Binder side chains on the helical face of the repressor NrdR

The binder, a 74-residue miniprotein, covers a mostly helical surface of the target, the transcriptional repressor NrdR from Actinomycetota. That surface mixes nonpolar patches with charged side chains, and a strand and several loops complete its edges. The target sequence used may be one domain of the full protein. All structures and all effects on binding described here were computed by a structure prediction model, not measured, and whether any of these designs really binds is unknown.

Target sequence: MRCPYCFRDEDRVVDSRTVDDGDAVRRRRECLACGRRFTTFEKVAEDTKIVVLKRRGARESFDREKVAQGMRAALKNRPFSDSEIDALAADVEEEIRSFKEEVTSQEIGQIVLRRLFEVDEVGYMRFASVYKGFERLQDFTEEASFVSPAVLEKREDDRDVGE
Starting binder: SSESEEIAKELEEIILEMLRLVRREKRIEERSENLSEEDREELRRIREMLERDFRKAIELMRKLKAFWKAFDNI

Predicted structure:
């Protein structure tokens, strides 16, 4: 642990006690460089809580499974396994957790749309149609002008077996 | 297969066709400032096909109620 007095990262634990009904360990540490003592607390790590602001003003906890379900719907009949879709949803969550403690559902949708853009043109266009509320052909054709042809099919073919 | 799975498969095919048509339209428009009569006729046919395909795609997306619910949950 970095010493709060001399900033060297060399210490030993001289005392440990369970606190908070077993939810934490309090440790007394002694710096090996300067000899001063300081106290640390150890808890089970929690992921940063993310609050989602819904369109009607409601506030909810972020739920990766909701993202995965949305991506699964967009990728219906596309060559992606459930585990690959779960990995895409985990990438979305990791991006949000890196920069934000509060996010709108619109911002989540933009991140999902960008991730789909990278992996599947059909999934992208399906999601975009709903997320952006396509009502006219021009909405589709303008969006389609940005979409690349499908990328190399390095990971698709393993999913055809037995279906 | 389920009715939902068949609808999703048809929607996929329509989206792929629409993407091809948009790209073909773009290539025709980029070839020349002065489009031939043949090019103009082809663009008109492409637009007619895109209009039909888009209306069908929207209809199919409405039939996929689970699809809409999944997006609302985000």
């Amino acid at each position: 642990m970095r010493c709060p007095y001399c900033f060297r990262d060399e210490d030993r634990v001289v005392d440990s006690r369970t606190v908070d009904d077993g939810d934490a360990v309090r440790r007394r540490r002694e710096c090996l460089a300067c000899g001063r003592r300081f106290t640390t607390f150890e808890k089970v790590a929690e992921d940063t809580k993310i609050v989602v602001l819904k369109r009607r003003g409601a506030r909810e906890s972020f739920d990766r499974e909701k993202v995965a379900q949305g991506m699964r719907a967009a990728l219906k009949n596309r060559p992606f396994s459930d585990s690959e879709i779960d990995a895409l949803a985990a990438d979305v969550e990791e991006e949000i957790r890196s920069f934000k403690e509060e996010v709108t559902s619109q911002e989540i949708g933009q991140i999902v749309l960008r991730r789909l853009f990278e992996v599947d043109e059909v999934g992208y266009m399906r999601f975009a149609s709903v997320y952006k509320g396509f009502e006219r052909l021009q909405d589709f054709t303008e969006e389609a002008s940005f979409v690349s042809p499908a990328v190399l099919e390095k990971r698709e073919d393993d999913r055809d077996v037995g279906e | 297969s389920s009715e939902s799975e068949e609808i999703a498969k048809e929607l996929e095919e329509i989206i792929l066709e629409m993407l091809r048509l948009v790209r073909r339209e773009k290539r025709i428009e980029e070839r020349s400032e002065n489009l031939s009569e043949e090019d103009r006729e082809e663009l008109r046919r492409i637009r007619e096909m895109l209009e039909r395909d888009f209306r069908k795609a929207i209809e199919l997306m409405r039939k996929l109620k689970a699809f809409w619910k999944a997006f609302d949950n985000i």

The starting binder met the target through two helices and a short tail at its C-terminal end. On helix 1, Leu19 sat among the target's Glu121, Met125, Phe140 and Ala144, with Ile15, Leu16, Met18 and Val22 making nonpolar contacts nearby. Two salt bridges flanked this row, from binder Glu12 to target Arg78 and from binder Arg23 to target Glu121. On helix 2, Leu50 and Phe54 lay against the target around Leu137, and Phe67 reached Ala73, Ala74, Arg126 and Val130. In the tail, Ile74, the last residue, rested on the target's Val67, Ile108 and Phe127, while its backbone hydrogen-bonded to Lys54.

The first mutant carried the edit Ser4Ala, near the start of helix 1. In this model, Ser4Ala appears to leave the binder worse at binding the target than the starting design. Neither Ser4 nor Ala4 held a lasting contact with the target. Elsewhere, binder Glu5 gained a salt bridge to target Lys76 and Trp68 gained contact with Ala73, while Phe67 lost Ala73 and Arg126. These shifts do not clearly explain the drop. The starting binder remained the working design.

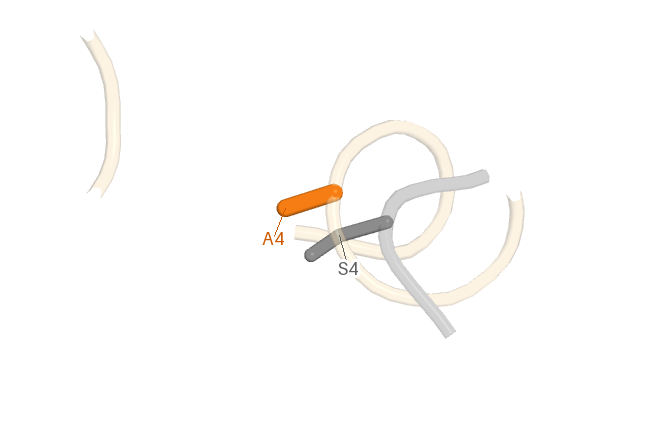
Close-up of Ser4Ala, with the old side chain in gray and the new one in orange; no target residue is close enough to be drawn. These views use one predicted model apiece and draw its polar contacts as dashes; the text follows the consensus of the predictions, so the two can differ.

The next mutant combined Leu19Ser on helix 1 with Leu50Thr on helix 2. Model output for Leu19Ser with Leu50Thr: strongly impaired binding to the target. Leu19 had filled the space between Glu121, Met125, Phe140 and Ala144 of the target, and Leu50 had touched Leu137. The model could not place either new side chain reliably. A likely reason is that both replacements are smaller and more polar than leucine, so they cover less nonpolar surface, though the pair does not show which edit cost more. Neither was kept.

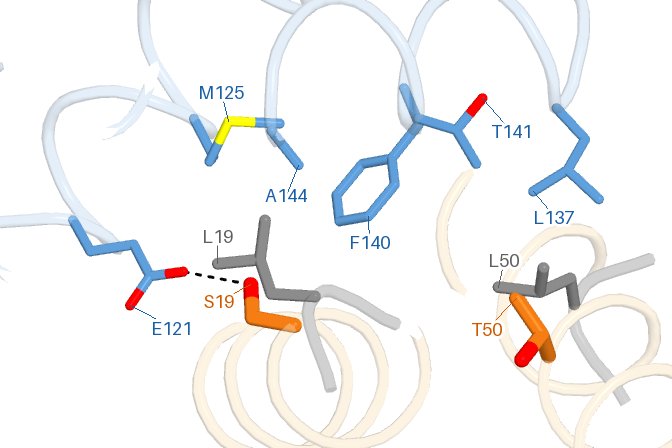
Close-up of Leu19Ser and Leu50Thr with target residues Glu121, Met125, Leu137, Phe140, Thr141 and Ala144.

Leu19Asn was then paired with Phe71Leu, in the binder's tail. Variant Leu19Asn with Phe71Leu is annotated as strongly affinity-lowering, again a prediction. Asn19 kept only faint contact with the four target residues that Leu19 had held firmly. Leu71 still met Val130 and added Gly70 and Phe127, and binder Leu16 gained Glu121. The polar amide of asparagine probably suited the nonpolar part of the site around position 19 poorly, but the two edits were not tested apart. The working design stayed as it was.

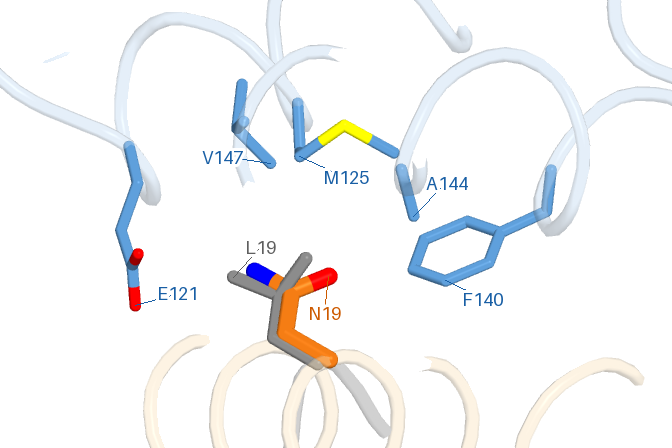
Close-up of Leu19Asn with target residues Glu121, Met125, Phe140, Ala144 and Val147.

Leu19Tyr was tried as a single edit. With Leu19Tyr, the binder likely ranks below the working design. Tyr19 was far from idle: its side chain hydrogen-bonded to the backbone of target Glu121, and it touched Glu121, Met125, Ala144 and Val147. It no longer met Phe140, although binder Val22 now did. The larger, partly polar ring may have fitted this site less well than leucine, despite its added hydrogen bond. Leu19 was retained.

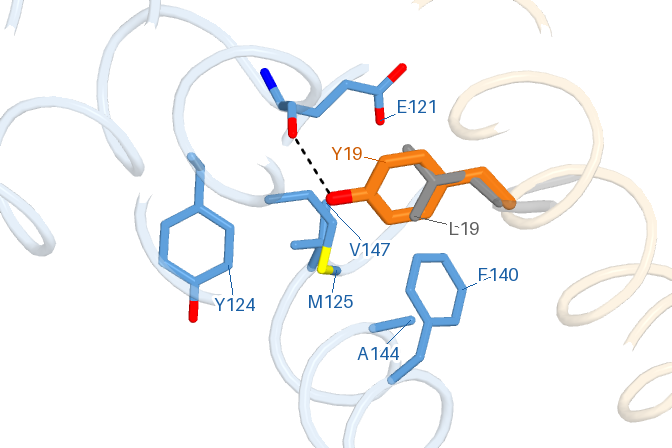
Close-up of Leu19Tyr with target residues Glu121, Tyr124, Met125, Phe140, Ala144 and Val147.

The following mutant joined Leu19Gln to Phe67Ile, at the end of helix 2. Introducing Leu19Gln and Phe67Ile into the binder is predicted to have sharply decreased its affinity for the target. Before the edits, Leu19 held its usual four target neighbors and Phe67 covered Ala73, Ala74, Arg126 and Val130. Neither replacement was positioned with confidence, so their new contacts cannot be read. The loss would fit a polar side chain at 19 and a smaller one at 67, with the share of each unknown. The working design was unchanged.

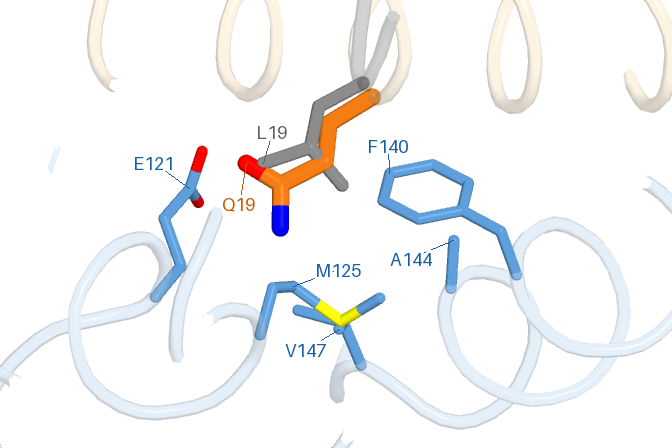
Close-up of Leu19Gln with target residues Glu121, Met125, Phe140, Ala144 and Val147.

Ile15Val and Leu19His, one helical turn apart on helix 1, came together next. In this model, Ile15Val with Leu19His appears to leave the binder much worse at binding the target. Ile15 had rested on target Val122 and Met125, beside the cluster held by Leu19. The model gave no dependable position for Val15 or His19. Valine is only slightly smaller than isoleucine, whereas histidine is a polar ring in place of a nonpolar chain, so the change at 19 may have mattered more, but the pair leaves this open. Both edits were dropped.

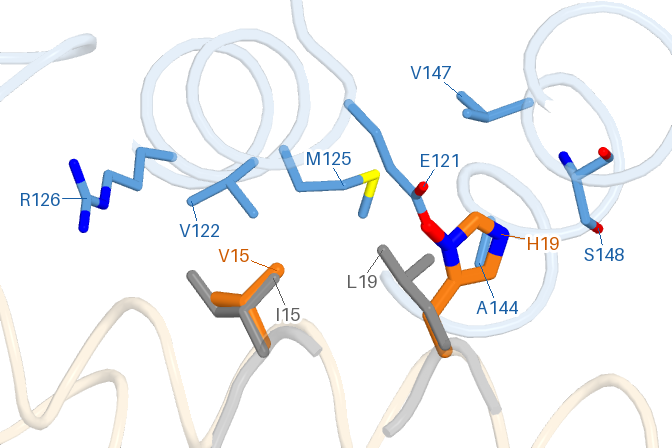
Close-up of Leu19His and Ile15Val with target residues Glu121, Val122, Met125, Arg126, Ala144, Val147 and Ser148.

Leu11Ser on helix 1 and Ile74Phe at the tip of the tail formed the next mutant. Model output for Leu11Ser with Ile74Phe: improved binding to the target. Leu11 had made only marginal contact with target Arg126, while Ser11 hydrogen-bonded to it. Phe74 kept the backbone hydrogen bond to Lys54 and the contacts with Val67, Ile108 and Phe127, and added Lys66, Gly109 and Val112. The larger aromatic ring probably covered more of this mainly nonpolar patch. Contacts from Met61 to Ser129 and from Phe67 to Arg126 were lost, yet the prediction still rose. The edits were not separated, so credit belongs to the pair. Both were carried forward into a new working design.

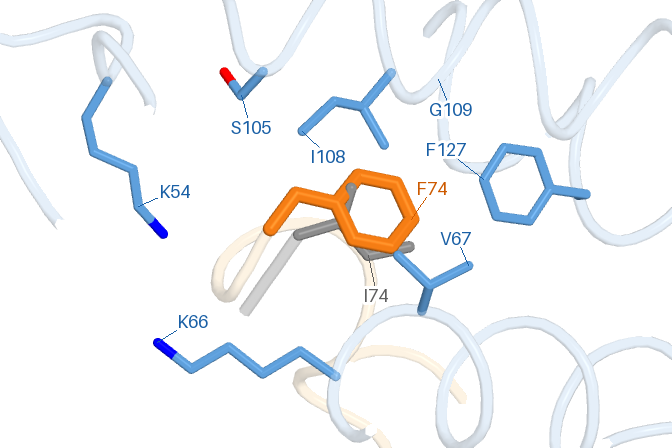
Close-up of Ile74Phe with target residues Lys54, Lys66, Val67, Ser105, Ile108, Gly109 and Phe127.

On that design, Ile15Tyr was combined with Phe74Leu. Variant Ile15Tyr with Phe74Leu is annotated as affinity-preserving, with a predicted strength about equal to the working design. Tyr15 kept Val122 and Met125, reached Arg126 and Phe140, and hydrogen-bonded to Ser129. Leu74 held its backbone bond to Lys54 but touched only Val67 and Ile108, fewer residues than Phe74. One possibility is that wider contact at 15 offset the smaller side chain at 74, which this pair cannot confirm. Ile15 and Phe74 stayed.

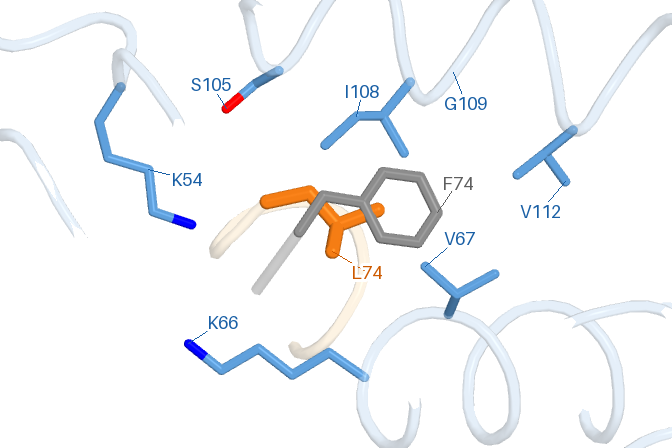
Close-up of Phe74Leu with target residues Lys54, Lys66, Val67, Ser105, Ile108, Gly109 and Val112.

Leu16Arg and Arg23Asp altered charge at two points on helix 1. With Leu16Arg and Arg23Asp, the binder likely ranks below the working design. Leu16 had touched target Val122, but Arg16 lay close to Arg78, which has the same charge. Arg23 had formed a salt bridge with Glu121, which Asp23 cannot do, although its side chain did hydrogen-bond to the backbone of Ala150 and stayed near Pro149. The likely cause is unfavorable charge pairing, with the contribution of each edit unresolved. Neither was adopted.

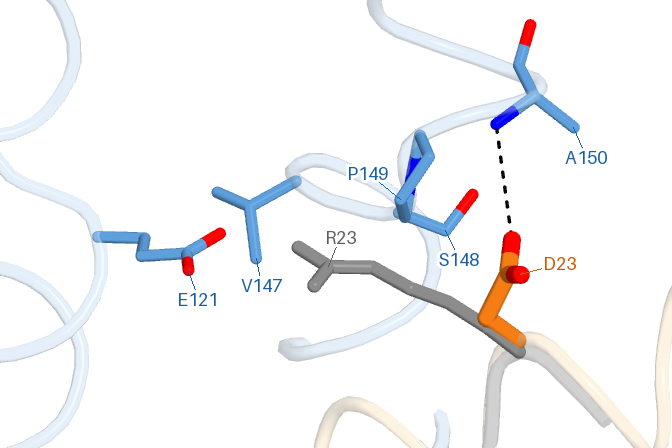
Close-up of Arg23Asp with target residues Glu121, Val147, Ser148, Pro149 and Ala150.

Ala57Phe, on helix 2, was tested alone. Introducing Ala57Phe into the binder is predicted to have increased its affinity for the target. Ala57 had no lasting contact with the target, whereas Phe57 lay against Ser129, Phe134 and Phe140. The short alanine had probably left nonpolar surface uncovered that an aromatic ring could reach. As a single edit, Ala57Phe accounts for this predicted gain by itself. It joined Ser11 and Phe74 in the working design.

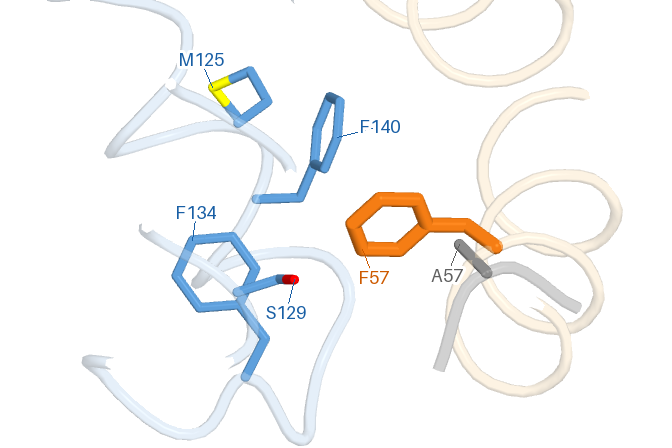
Close-up of Ala57Phe with target residues Met125, Ser129, Phe134 and Phe140.

Ser4Ala was now repeated in this new setting. In this model, Ser4Ala appears to leave the binder no better or worse at binding the target. As before, neither side chain at position 4 made lasting contact with the target, which fits a neutral result. The earlier predicted loss from the same edit therefore seems to have depended on the starting design, for reasons the contacts do not reveal. Ser4 was kept.

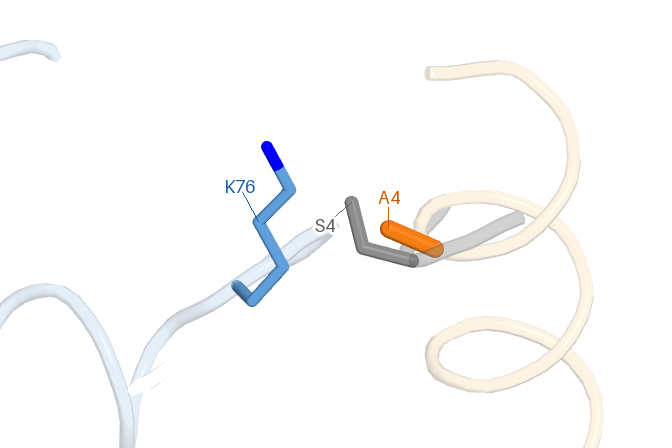
Close-up of Ser4Ala in the updated design with target residue Lys76.

Lys9Pro on helix 1 was paired with Phe74Lys in the tail. Model output for Lys9Pro with Phe74Lys: impaired binding to the target. Residue 9 only grazed target Asn77 before and after. Lys74 made backbone hydrogen bonds to Lys54 and Ser105 but kept just Lys66 from the wide set of side chains that Phe74 had touched. A charged side chain probably suits this nonpolar patch poorly, particularly beside the target's own lysines. Proline can also disturb a helix, so the loss cannot be assigned to position 74 alone. Lys9 and Phe74 remained.

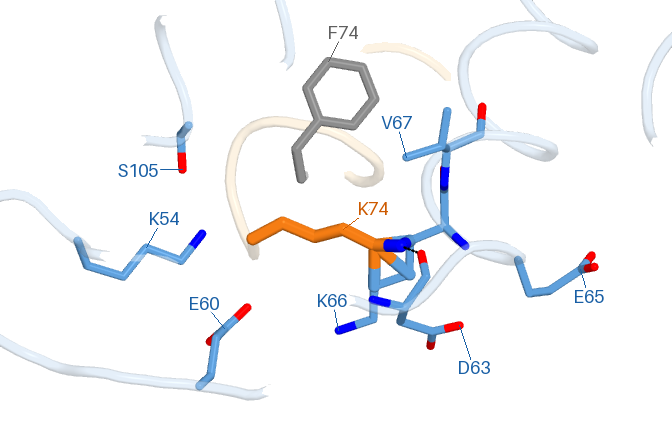
Close-up of Phe74Lys with target residues Lys54, Glu60, Asp63, Glu65, Lys66, Val67 and Ser105.

Glu5Asp shortened an acidic side chain near the start of helix 1. Variant Glu5Asp is annotated as affinity-preserving, a predicted tie with the working design. Glu5 had come only marginally near target Lys76, while Asp5 formed a salt bridge with it. The negative charge was the same in both, but the contacts do not explain why the new salt bridge brought no predicted gain. Glu5 was left in place.

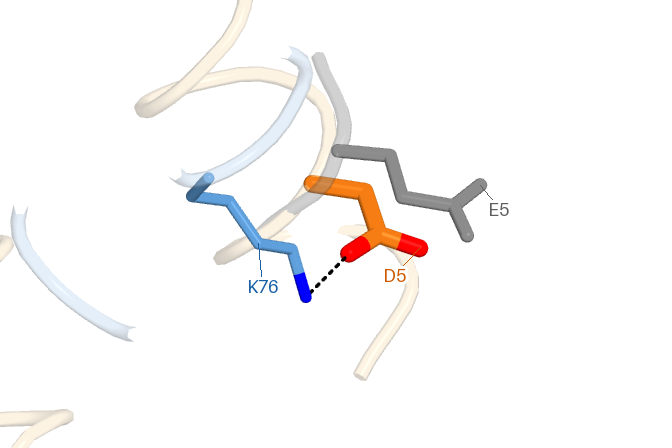
Close-up of Glu5Asp with target residue Lys76.

Ser4Ala returned together with Glu48Ala on helix 2. With Ser4Ala and Glu48Ala, the binder likely ranks alongside the working design. None of the four side chains involved, old or new, held a lasting contact with the target. Removing a hydroxyl group and a negative charge where the target is not engaged would be expected to matter little. The working design kept both original residues.

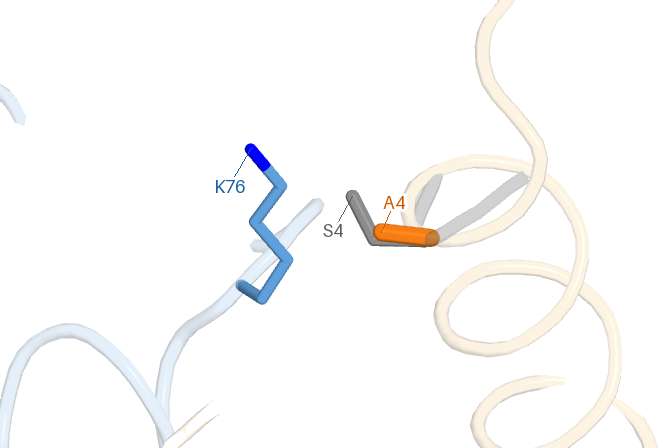
Close-up of Ser4Ala, from the mutant that also carried Glu48Ala, with target residue Lys76.

Lys26Asn on helix 1 was combined with Ile58Met on helix 2. Introducing Lys26Asn and Ile58Met into the binder is predicted to have left its affinity for the target unchanged. Lys26 had no lasting partner, and Asn26 made only a slight approach to target Ser145. Ile58 and Met58 both lay against Phe134, so one nonpolar side chain probably stood in adequately for the other. Neither edit was carried forward.

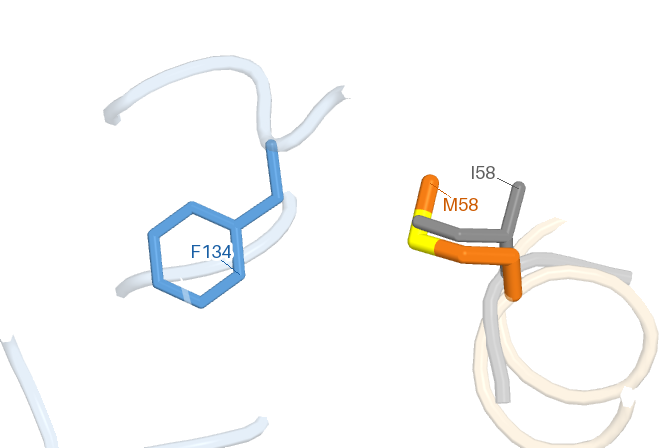
Close-up of Ile58Met with target residue Phe134.

Lys9Arg exchanged one basic side chain for another on helix 1. In this model, Lys9Arg appears to leave the binder no better or worse at binding the target. Both residues only brushed target Asn77, and both carry a positive charge, so little of consequence seems to have changed. Lys9 stayed.

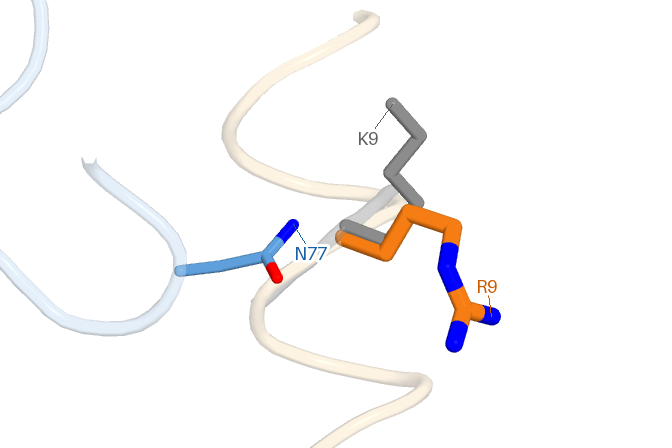
Close-up of Lys9Arg with target residue Asn77.

The best design overall was thus the working design carrying Leu11Ser, Ile74Phe and Ala57Phe, predicted to bind far better than the starting binder.

Best binder: SSESEEIAKESEEIILEMLRLVRREKRIEERSENLSEEDREELRRIREMLERDFRKFIELMRKLKAFWKAFDNF

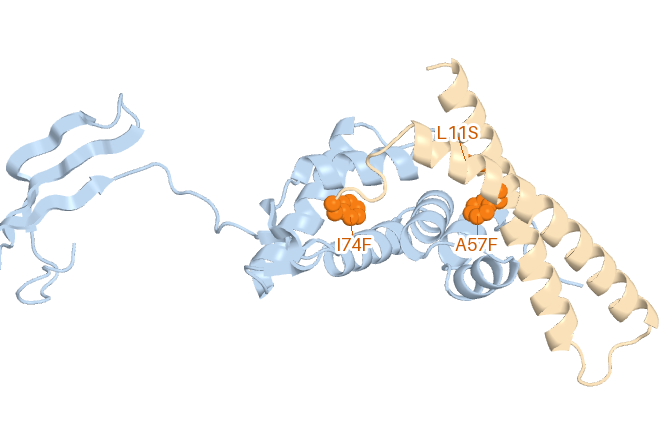
The whole final complex, with the target in pale blue, the binder in pale orange and the side chains that differ from the start shown as orange spheres.

For this target, the predictions favor a binder with a nonpolar core on helix 1, centered on Leu19. Every replacement tried there came with a predicted loss; tyrosine did so alone, while serine, asparagine, glutamine and histidine each came with a second edit. Around it, the contacts suggest keeping nonpolar side chains at 16, 18 and 22, and at 15, where tyrosine also appeared tolerable in a pair. On helix 2, phenylalanine at 57 has the clearest support, reaching Phe134 and Phe140 of the target, and nonpolar residues at 50, 54 and 58 extend that contact. At position 74, a large nonpolar side chain looks best suited to the patch around Val67 and Ile108, although phenylalanine was tested only alongside Ser11, and leucine only alongside Tyr15.

Charge should complement the target: Glu12 faces Arg78, and Arg23 faces Glu121. The predictions advise against polar side chains at 19 and, less certainly because the edits were paired, against a positive charge at 16 or 74 or a negative one at 23. Positions 5, 9, 26 and 48, at the margins of the interface, accepted the mild changes tried there with little predicted effect, as did position 4 in the improved design, and so offer less to gain.